Researcher: A binder has to pay for stripping water from a protein surface, by covering its hydrophobic groups and finding partners for its charges and backbone amides. Here that surface belongs to dihydrofolate reductase.

The target sequence: MILSLIAAVDDSLGLGFENDLLWKNKEDLAFFKQHTNNKVCIMGRKTYESIGSPLKGRINIVLTSDKTYNPHPNALVRHNLSEVLHEFRNVPELVCIGGEQLYTTLLPLADRLYLTKVHHTFSQVDTHFPTIDEDEWSEYFYKQGTEKSKYKYTFHVYSRKAN

The starting minibinder, of 91 residues: NYYDDGEEMTEEEKRESIRARARFVISADLGLDLSLVKVIFGNLAPDASEEDIREAAERFQRELAADDGTEEEKIEHAEELLYEILEELRQ

This is the structural model for those sequences.
Amino acid sequence: MILSLIAAVDDSLGLGFENDLLWKNKEDLAFFKQHTNNKVCIMGRKTYESIGSPLKGRINIVLTSDKTYNPHPNALVRHNLSEVLHEFRNVPELVCIGGEQLYTTLLPLADRLYLTKVHHTFSQVDTHFPTIDEDEWSEYFYKQGTEKSKYKYTFHVYSRKAN
Amino acid sequence: NYYDDGEEMTEEEKRESIRARARFVISADLGLDLSLVKVIFGNLAPDASEEDIREAAERFQRELAADDGTEEEKIEHAEELLYEILEELRQ
Repeated sequence: MILSLIAAVDDSLGLGFENDLLWKNKEDLAFFKQHTNNKVCIMGRKTYESIGSPLKGRINIVLTSDKTYNPHPNALVRHNLSEVLHEFRNVPELVCIGGEQLYTTLLPLADRLYLTKVHHTFSQVDTHFPTIDEDEWSEYFYKQGTEKSKYKYTFHVYSRKAN
Repeated sequence: NYYDDGEEMTEEEKRESIRARARFVISADLGLDLSLVKVIFGNLAPDASEEDIREAAERFQRELAADDGTEEEKIEHAEELLYEILEELRQ
């Protein structure tokens, strides 16, 4: 199984503010769909509630300690991260789509990173992507954003270096 | 909703989704969790009743549990079975 994280971050690894994205862009949404579509996605409860409904064309796993949480018949609710990793151990790829706590917990185990980098430091940020050790990761895809945007942005895919 | 960039899947997207689910189910292997299979059918046939979804999932699990082929043969079987059951659910 390939364990992947996907996120859009600012120059300070900022993710969001008050349960909302710092920056929204159609090309970024296409990149997100490209790398999550037809895959198994894991997310925290707050991330799920921010999205509002299960992502079409994907298996949506919502991780929460709330044993009564049942937000939608097409969302697969789980309560233990290790159980999810074991249950899905033989799928080609499992993609974590957030939030901050899941990224932090899963980054040491991750094989691949899909990152959109917005070339700006937002002044209001309350969640951050964990620090990335560049010595552990090799970039194999790079693309500059092509749409008109207030901020420049780039797309990156990293694989964990063999040890 | 920002993440809802398409309201309906194209026929190509539906085909790709069925194939991905077939591969996912076979990769999750032996002792398929019925709740997982039900979520798969619920995503692909959102208008079907809960009883029809349950019956579809039970049939799918039962028929694939009997398949002793190679991984790729099981994936093809799962894909064909998904198509067949989904056609029945849409009636």

Modeller: Every structure and effect here is predicted, and none rests on a binding measurement. Each candidate is compared with the template, the best design so far. The starting template has no reliable placement on the target.

Researcher: Then binder loop residue Asp29 has no contacts to assign. Does D29A weaken the interaction?

Modeller: Yes, it weakens the predicted interaction. This candidate cannot be placed reliably either, so contacts offer no explanation. Asp29 stays.

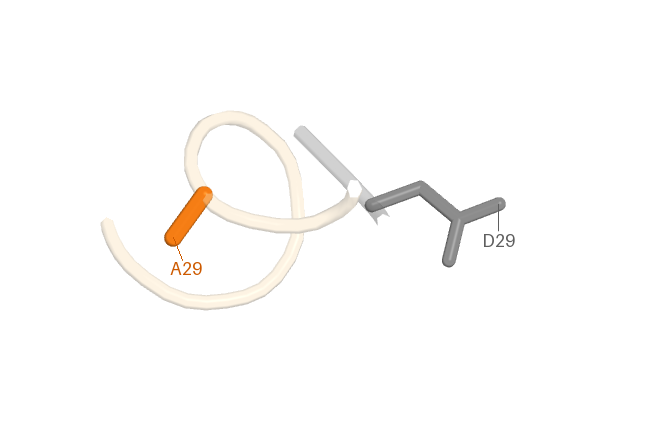
D29A with the old binder laid onto the new pose, old side chain gray and new orange; target residues, otherwise blue, are too distant to draw. In every panel, a dashed line is a polar contact in that particular model; the text follows the consensus of the predictions, so the two can differ.

Researcher: How should F24Y, in the binder's first helix, rank against the template?

Modeller: About level in predicted binding. The pose remains uncertain with the added hydroxyl, and Phe24 stays.

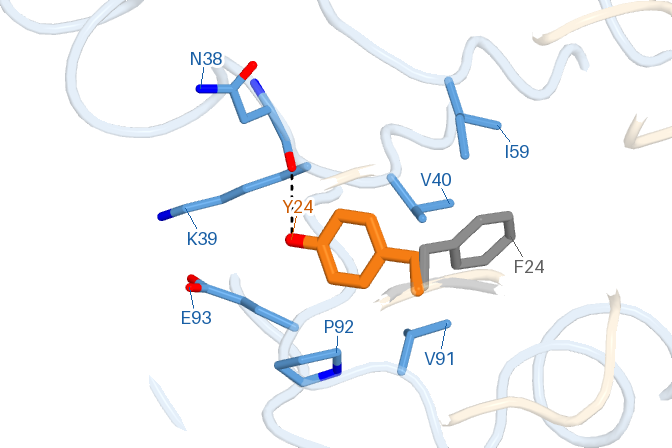
F24Y with target Asn38, Lys39, Val40, Ile59, Val91 and Pro92.

Researcher: Would R23W/V39T, in the first and second helices, tighten or loosen the grip?

Modeller: Loosen it, by prediction. There is still no trustworthy pose to explain why, and neither edit is kept.

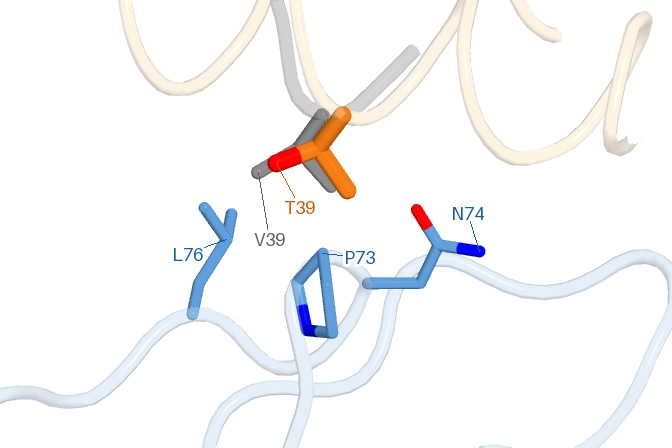
V39T with target Pro73, Asn74 and Leu76.

Researcher: Is binding gained or reduced with S27T/N43Q, in those same two helices?

Modeller: Gained, by a large predicted margin, and this becomes the template. A pose emerges: binder Thr27 rests against target Asn90 and Val91, while binder Gln43 meets target Asn74 and hydrogen-bonds to the Arg58 backbone. The extra methyl and the longer amide may both help, but their shares cannot be separated.

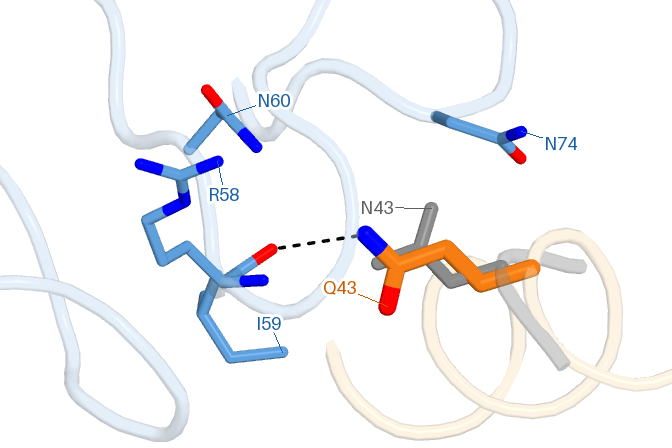
N43Q with target Arg58, Ile59, Asn60 and Asn74.

Researcher: Binder Asp29 now forms a salt bridge with target Arg89 and lies against Glu87, bonded backbone to backbone. Is D29A favourable here?

Modeller: No, it is predicted to be strongly unfavourable, and is rejected. The binder loses its defined placement. Alanine could still make the backbone bond, so the missing carboxylate is the likely cause.

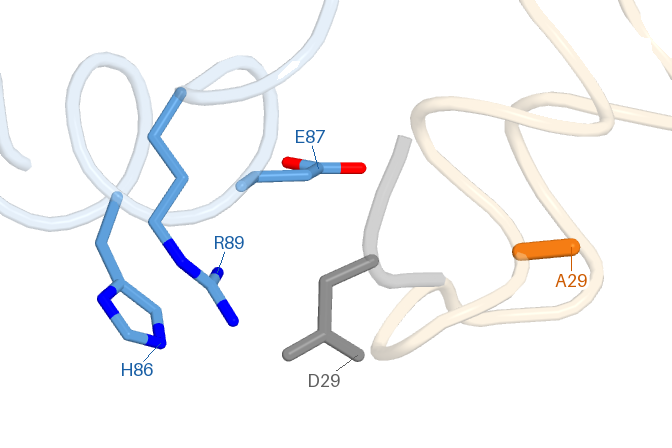
D29A laid onto the earlier design's pose, with target His86, Glu87 and Arg89.

Researcher: In the binder's first helix, Ser17 grazes target Asn38 and Ala20 sits against it. How is binding affected by S17A/A20G?

Modeller: Negatively, in the prediction, so the template stands. Ala17 still grazes Asn38, but Gly20 makes no stable contact, and other contacts shift. Glycine removes a packing methyl and tends to destabilize helices, a plausible cause that this pair does not isolate.

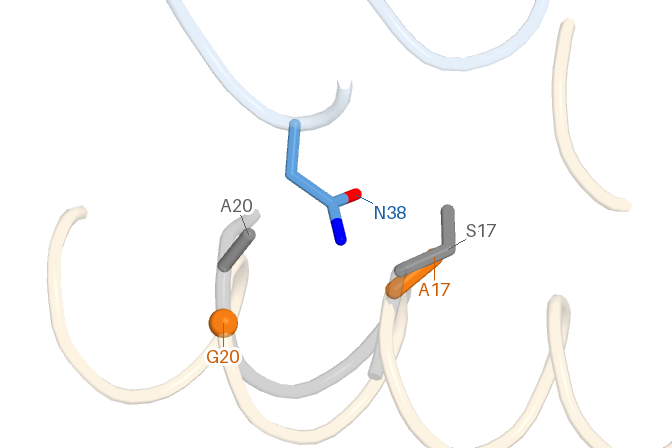
S17A/A20G with target Asn38.

Researcher: Binder Arg21, on that helix, only brushes target Asn38, Gly57, Arg58 and Ile59, and binder loop residue Asp68 has no lasting contact. Does R21Y/D68T weaken the interaction?

Modeller: No, the modelled interaction tightens, and both edits carry forward. Tyr21 lies against target Ile59 and hydrogen-bonds to the Arg58 backbone, while Thr68 stays unengaged. Among other shifts, binder Glu7 and Met9 pick up target Lys56. Tyrosine seems suited to a hydrophobic side chain beside exposed backbone, though it is not tested alone.

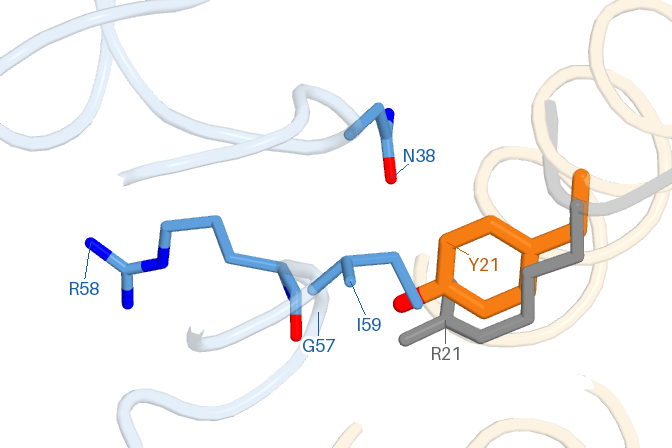
R21Y with target Asn38, Gly57, Arg58 and Ile59.

Researcher: Binder Ser17 now hydrogen-bonds to target Asn38. Where should S17A alone rank?

Modeller: Above the template in predicted binding, so it is adopted. Ala17 only skims Asn38, so contacts do not explain the gain. Alanine's preference for helices may outweigh a hydrogen bond that competes with water. This also casts suspicion on A20G in the earlier pair.

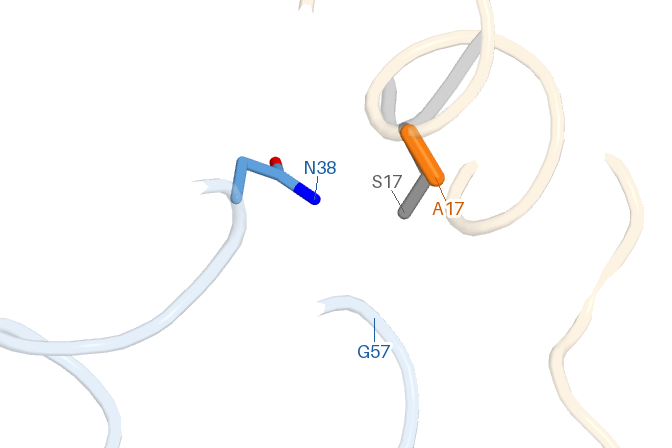
S17A with target Asn38 and Gly57.

Researcher: Binder loop residue Asp33 pairs with target Arg78 but sits near the like charge of target Glu87. Would D33K tighten or loosen the grip?

Modeller: Loosen it greatly, the prediction says, and Asp33 stays. Lys33 hardly reaches Glu87, and the salt bridge is gone. Attraction to Arg78 probably matters more than relief from Glu87.

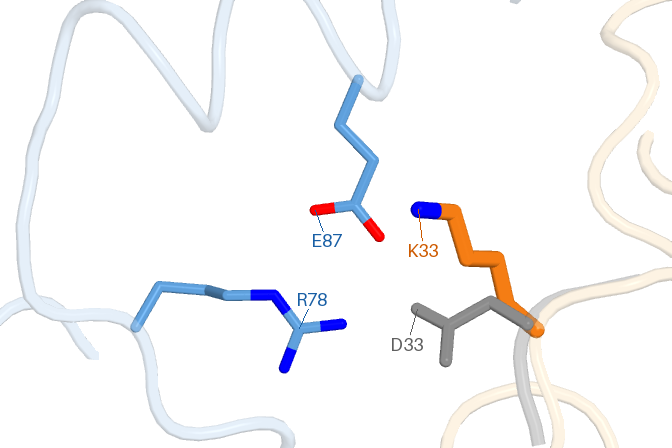
D33K with target Arg78 and Glu87.

Researcher: Binder Thr27 currently touches target Asn90. Is binding gained or reduced with T27Y?

Modeller: Neither; computed binding is about unchanged, and Thr27 remains. The ring covers target Asn90, Val91 and Pro92, but binder Phe24 loses Pro92 and binder Asp33 loses its salt bridge. Gains and losses may cancel.

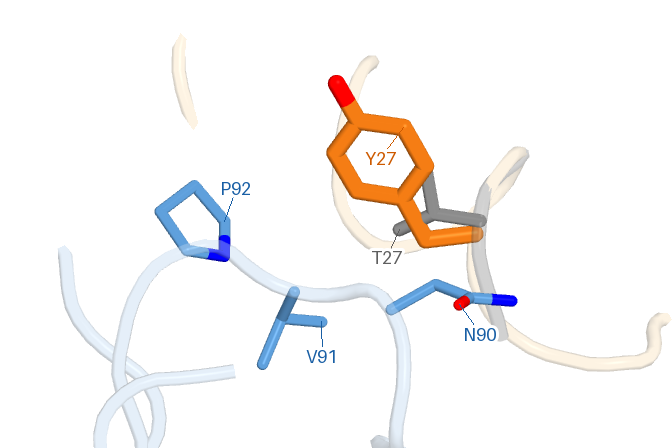
T27Y with target Asn90, Val91 and Pro92.

Researcher: Binder Ala17 skims target Asn38, while binder Asp29 hydrogen-bonds to target His86 and Glu87 and pairs with Arg89. Is A17S/D29T a favourable change?

Modeller: No, it is expected to be very unfavourable, and is dropped. No dependable pose survives. Earlier templates hold a pose with Ser17, so losing the charge at 29 is the likelier cause, as with D29A.

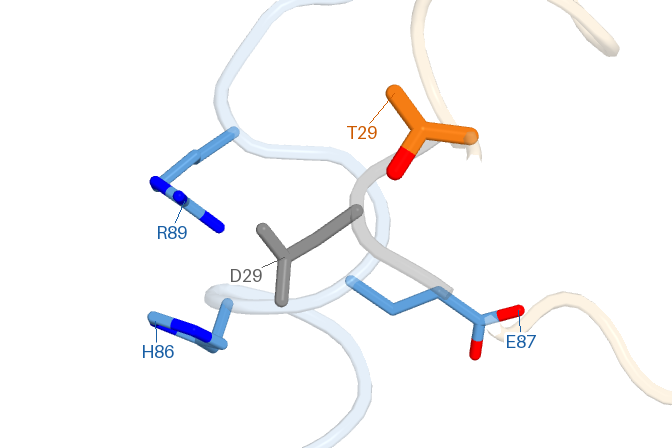
D29T laid onto the earlier design's pose, with target His86, Glu87 and Arg89.

Researcher: At the binder's amino terminus, Asn1 hydrogen-bonds to the backbone of target Ile51. How does N1M affect binding?

Modeller: Negatively, as modelled, so Asn1 is retained. Met1 leans on Ile51 without the hydrogen bond, and binder Met9 loses target Lys56. Hydrophobic contact at a chain end apparently does not repay those losses.

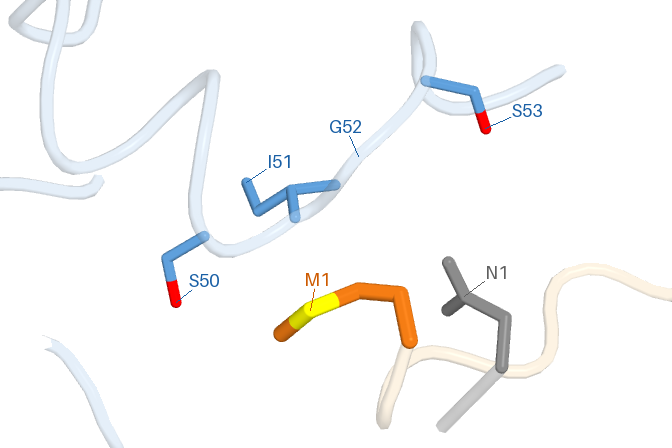
N1M with target Ser50, Ile51, Gly52 and Ser53.

Researcher: Binder Ala17 and loop residue Ala28 make only glancing contact with target Asn38 and Glu87, respectively. Does A17H/A28H weaken the interaction?

Modeller: Yes, the predicted interaction weakens sharply, and both alanines stay. His17 hydrogen-bonds to target Asn38 and touches Gly57, while His28 meets target Glu87 and Phe88. However, binder Tyr3 loses target Leu29, binder Met9 loses target Lys56, and binder Tyr21 loses a hydrogen bond to the target's Gly57 backbone. Either ring, or both, may displace more useful contacts.

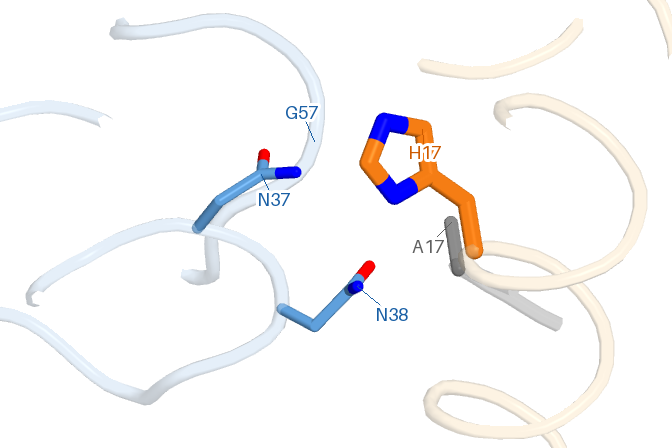
A17H with target Asn37, Asn38 and Gly57.

Researcher: Binder Phe24 spreads over target Asn38, Lys39, Val40, Ile59, Val91 and Pro92. How should F24I rank?

Modeller: Above the template in computed binding, and it takes over. Ile24 keeps to target Lys39, Val40 and Ile59, while binder Thr27 gains target Val91 and binder Ala28 gains target Phe88. A more compact hydrophobic side chain probably lets the end of the helix settle closer.

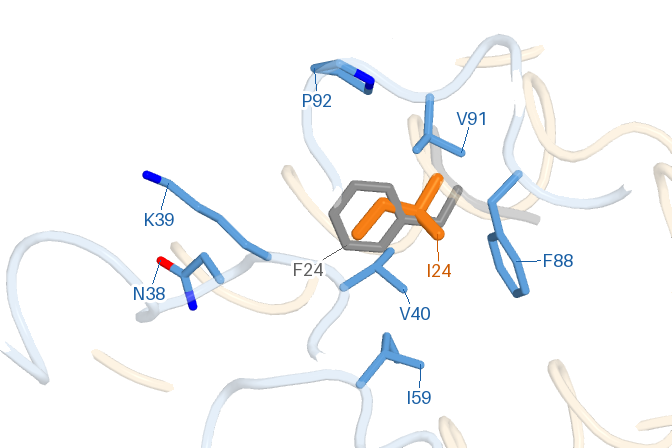
F24I with target Lys39, Val40, Ile59, Phe88, Val91 and Pro92.

Researcher: Binder Thr27 rests on target Asn90 and Val91, and binder Gln43 hydrogen-bonds to the target's Gly57 and Arg58 backbone and, through its own backbone, to Asn74. Would T27M/Q43D tighten or loosen the grip?

Modeller: Likely neither, by prediction, so the template is unchanged. Met27 keeps the same partners. Asp43 touches target Lys56 and retains the Gly57 bond, while binder Gly42 takes up a backbone bond to target Asn74. The polar network seems to adapt, though opposing effects of the two edits could also cancel.

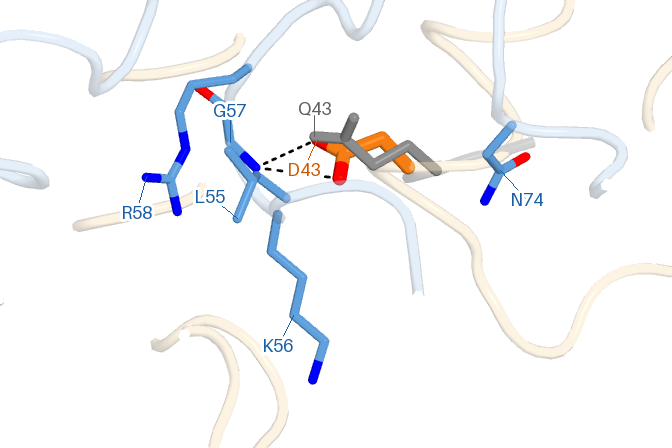
Q43D with target Leu55, Lys56, Gly57, Arg58 and Asn74.

Researcher: Binder loop residue Glu8 lightly touches target Lys56, as binder Ala17 does target Asn38. Is binding gained or reduced with E8Y/A17K?

Modeller: Reduced, in the prediction, and neither edit is kept. Tyr8 finds no stable partner. Lys17 hydrogen-bonds to target Asn37, Asn38 and the Gly57 backbone, but binder Glu7 and Met9 let go of target Lys56. Either edit might unseat that binder loop, by removing an acid near Lys56 or by adding bulk near Gly57.

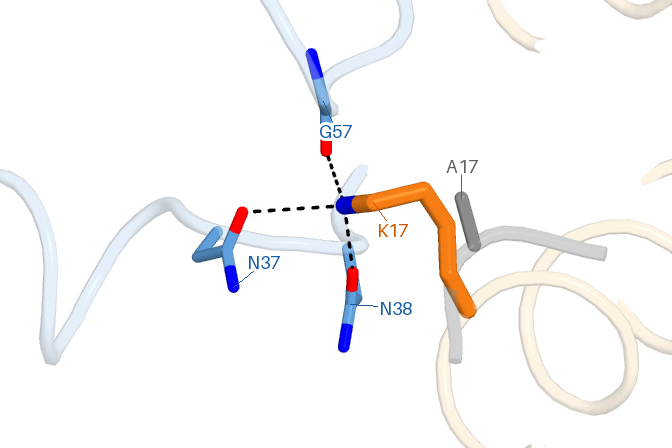
A17K with target Asn37, Asn38 and Gly57.

Researcher: Which design is best overall?

Modeller: The F24I candidate, which also carries S17A/R21Y/S27T/N43Q/D68T. It is predicted to bind far better than the start, with a confidently modelled interface.

Its sequence: NYYDDGEEMTEEEKREAIRAYARIVITADLGLDLSLVKVIFGQLAPDASEEDIREAAERFQRELAADTGTEEEKIEHAEELLYEILEELRQ

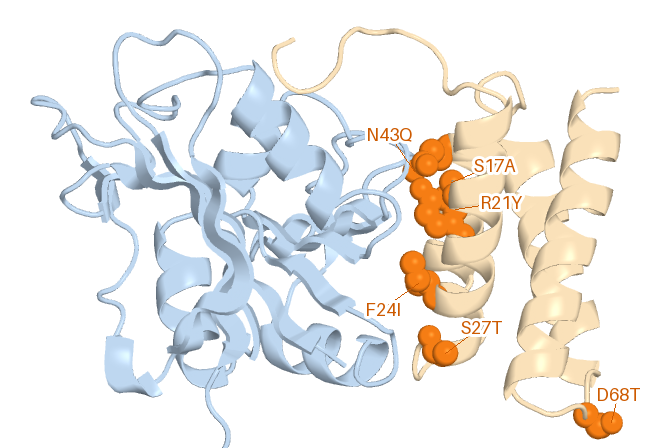
The whole final complex, target pale blue and binder pale orange, with side chains that differ from the start as orange spheres.

Researcher: What does this target want from a binder?

Modeller: The predictions favor aspartates at binder positions 29 and 33, facing target Arg89 and Arg78. They also favor hydrophobic cover for target Ile59, supplied by binder Tyr21, Ile24, Leu36 and Ile40, with isoleucine preferred over phenylalanine at 24. Alongside, the target's Gly57 and Arg58 backbone takes hydrogen bonds from binder Tyr21 and Gln43, though each of these arrives in a paired edit.

At the binder's amino end, asparagine is preferred to methionine at 1, and the unedited Tyr2 and Tyr3 cover a second hydrophobic patch around target Leu29. Alanine appears to suit binder positions 17 and 20, opposite target Asn38, whereas 27 accepts threonine or larger side chains.

The predictions argue against removing or reversing the two anchoring charges and, less certainly, against glycine at 20 or bulk at 17 and 28. An added contact is worth having only if the rest of the interface stays seated.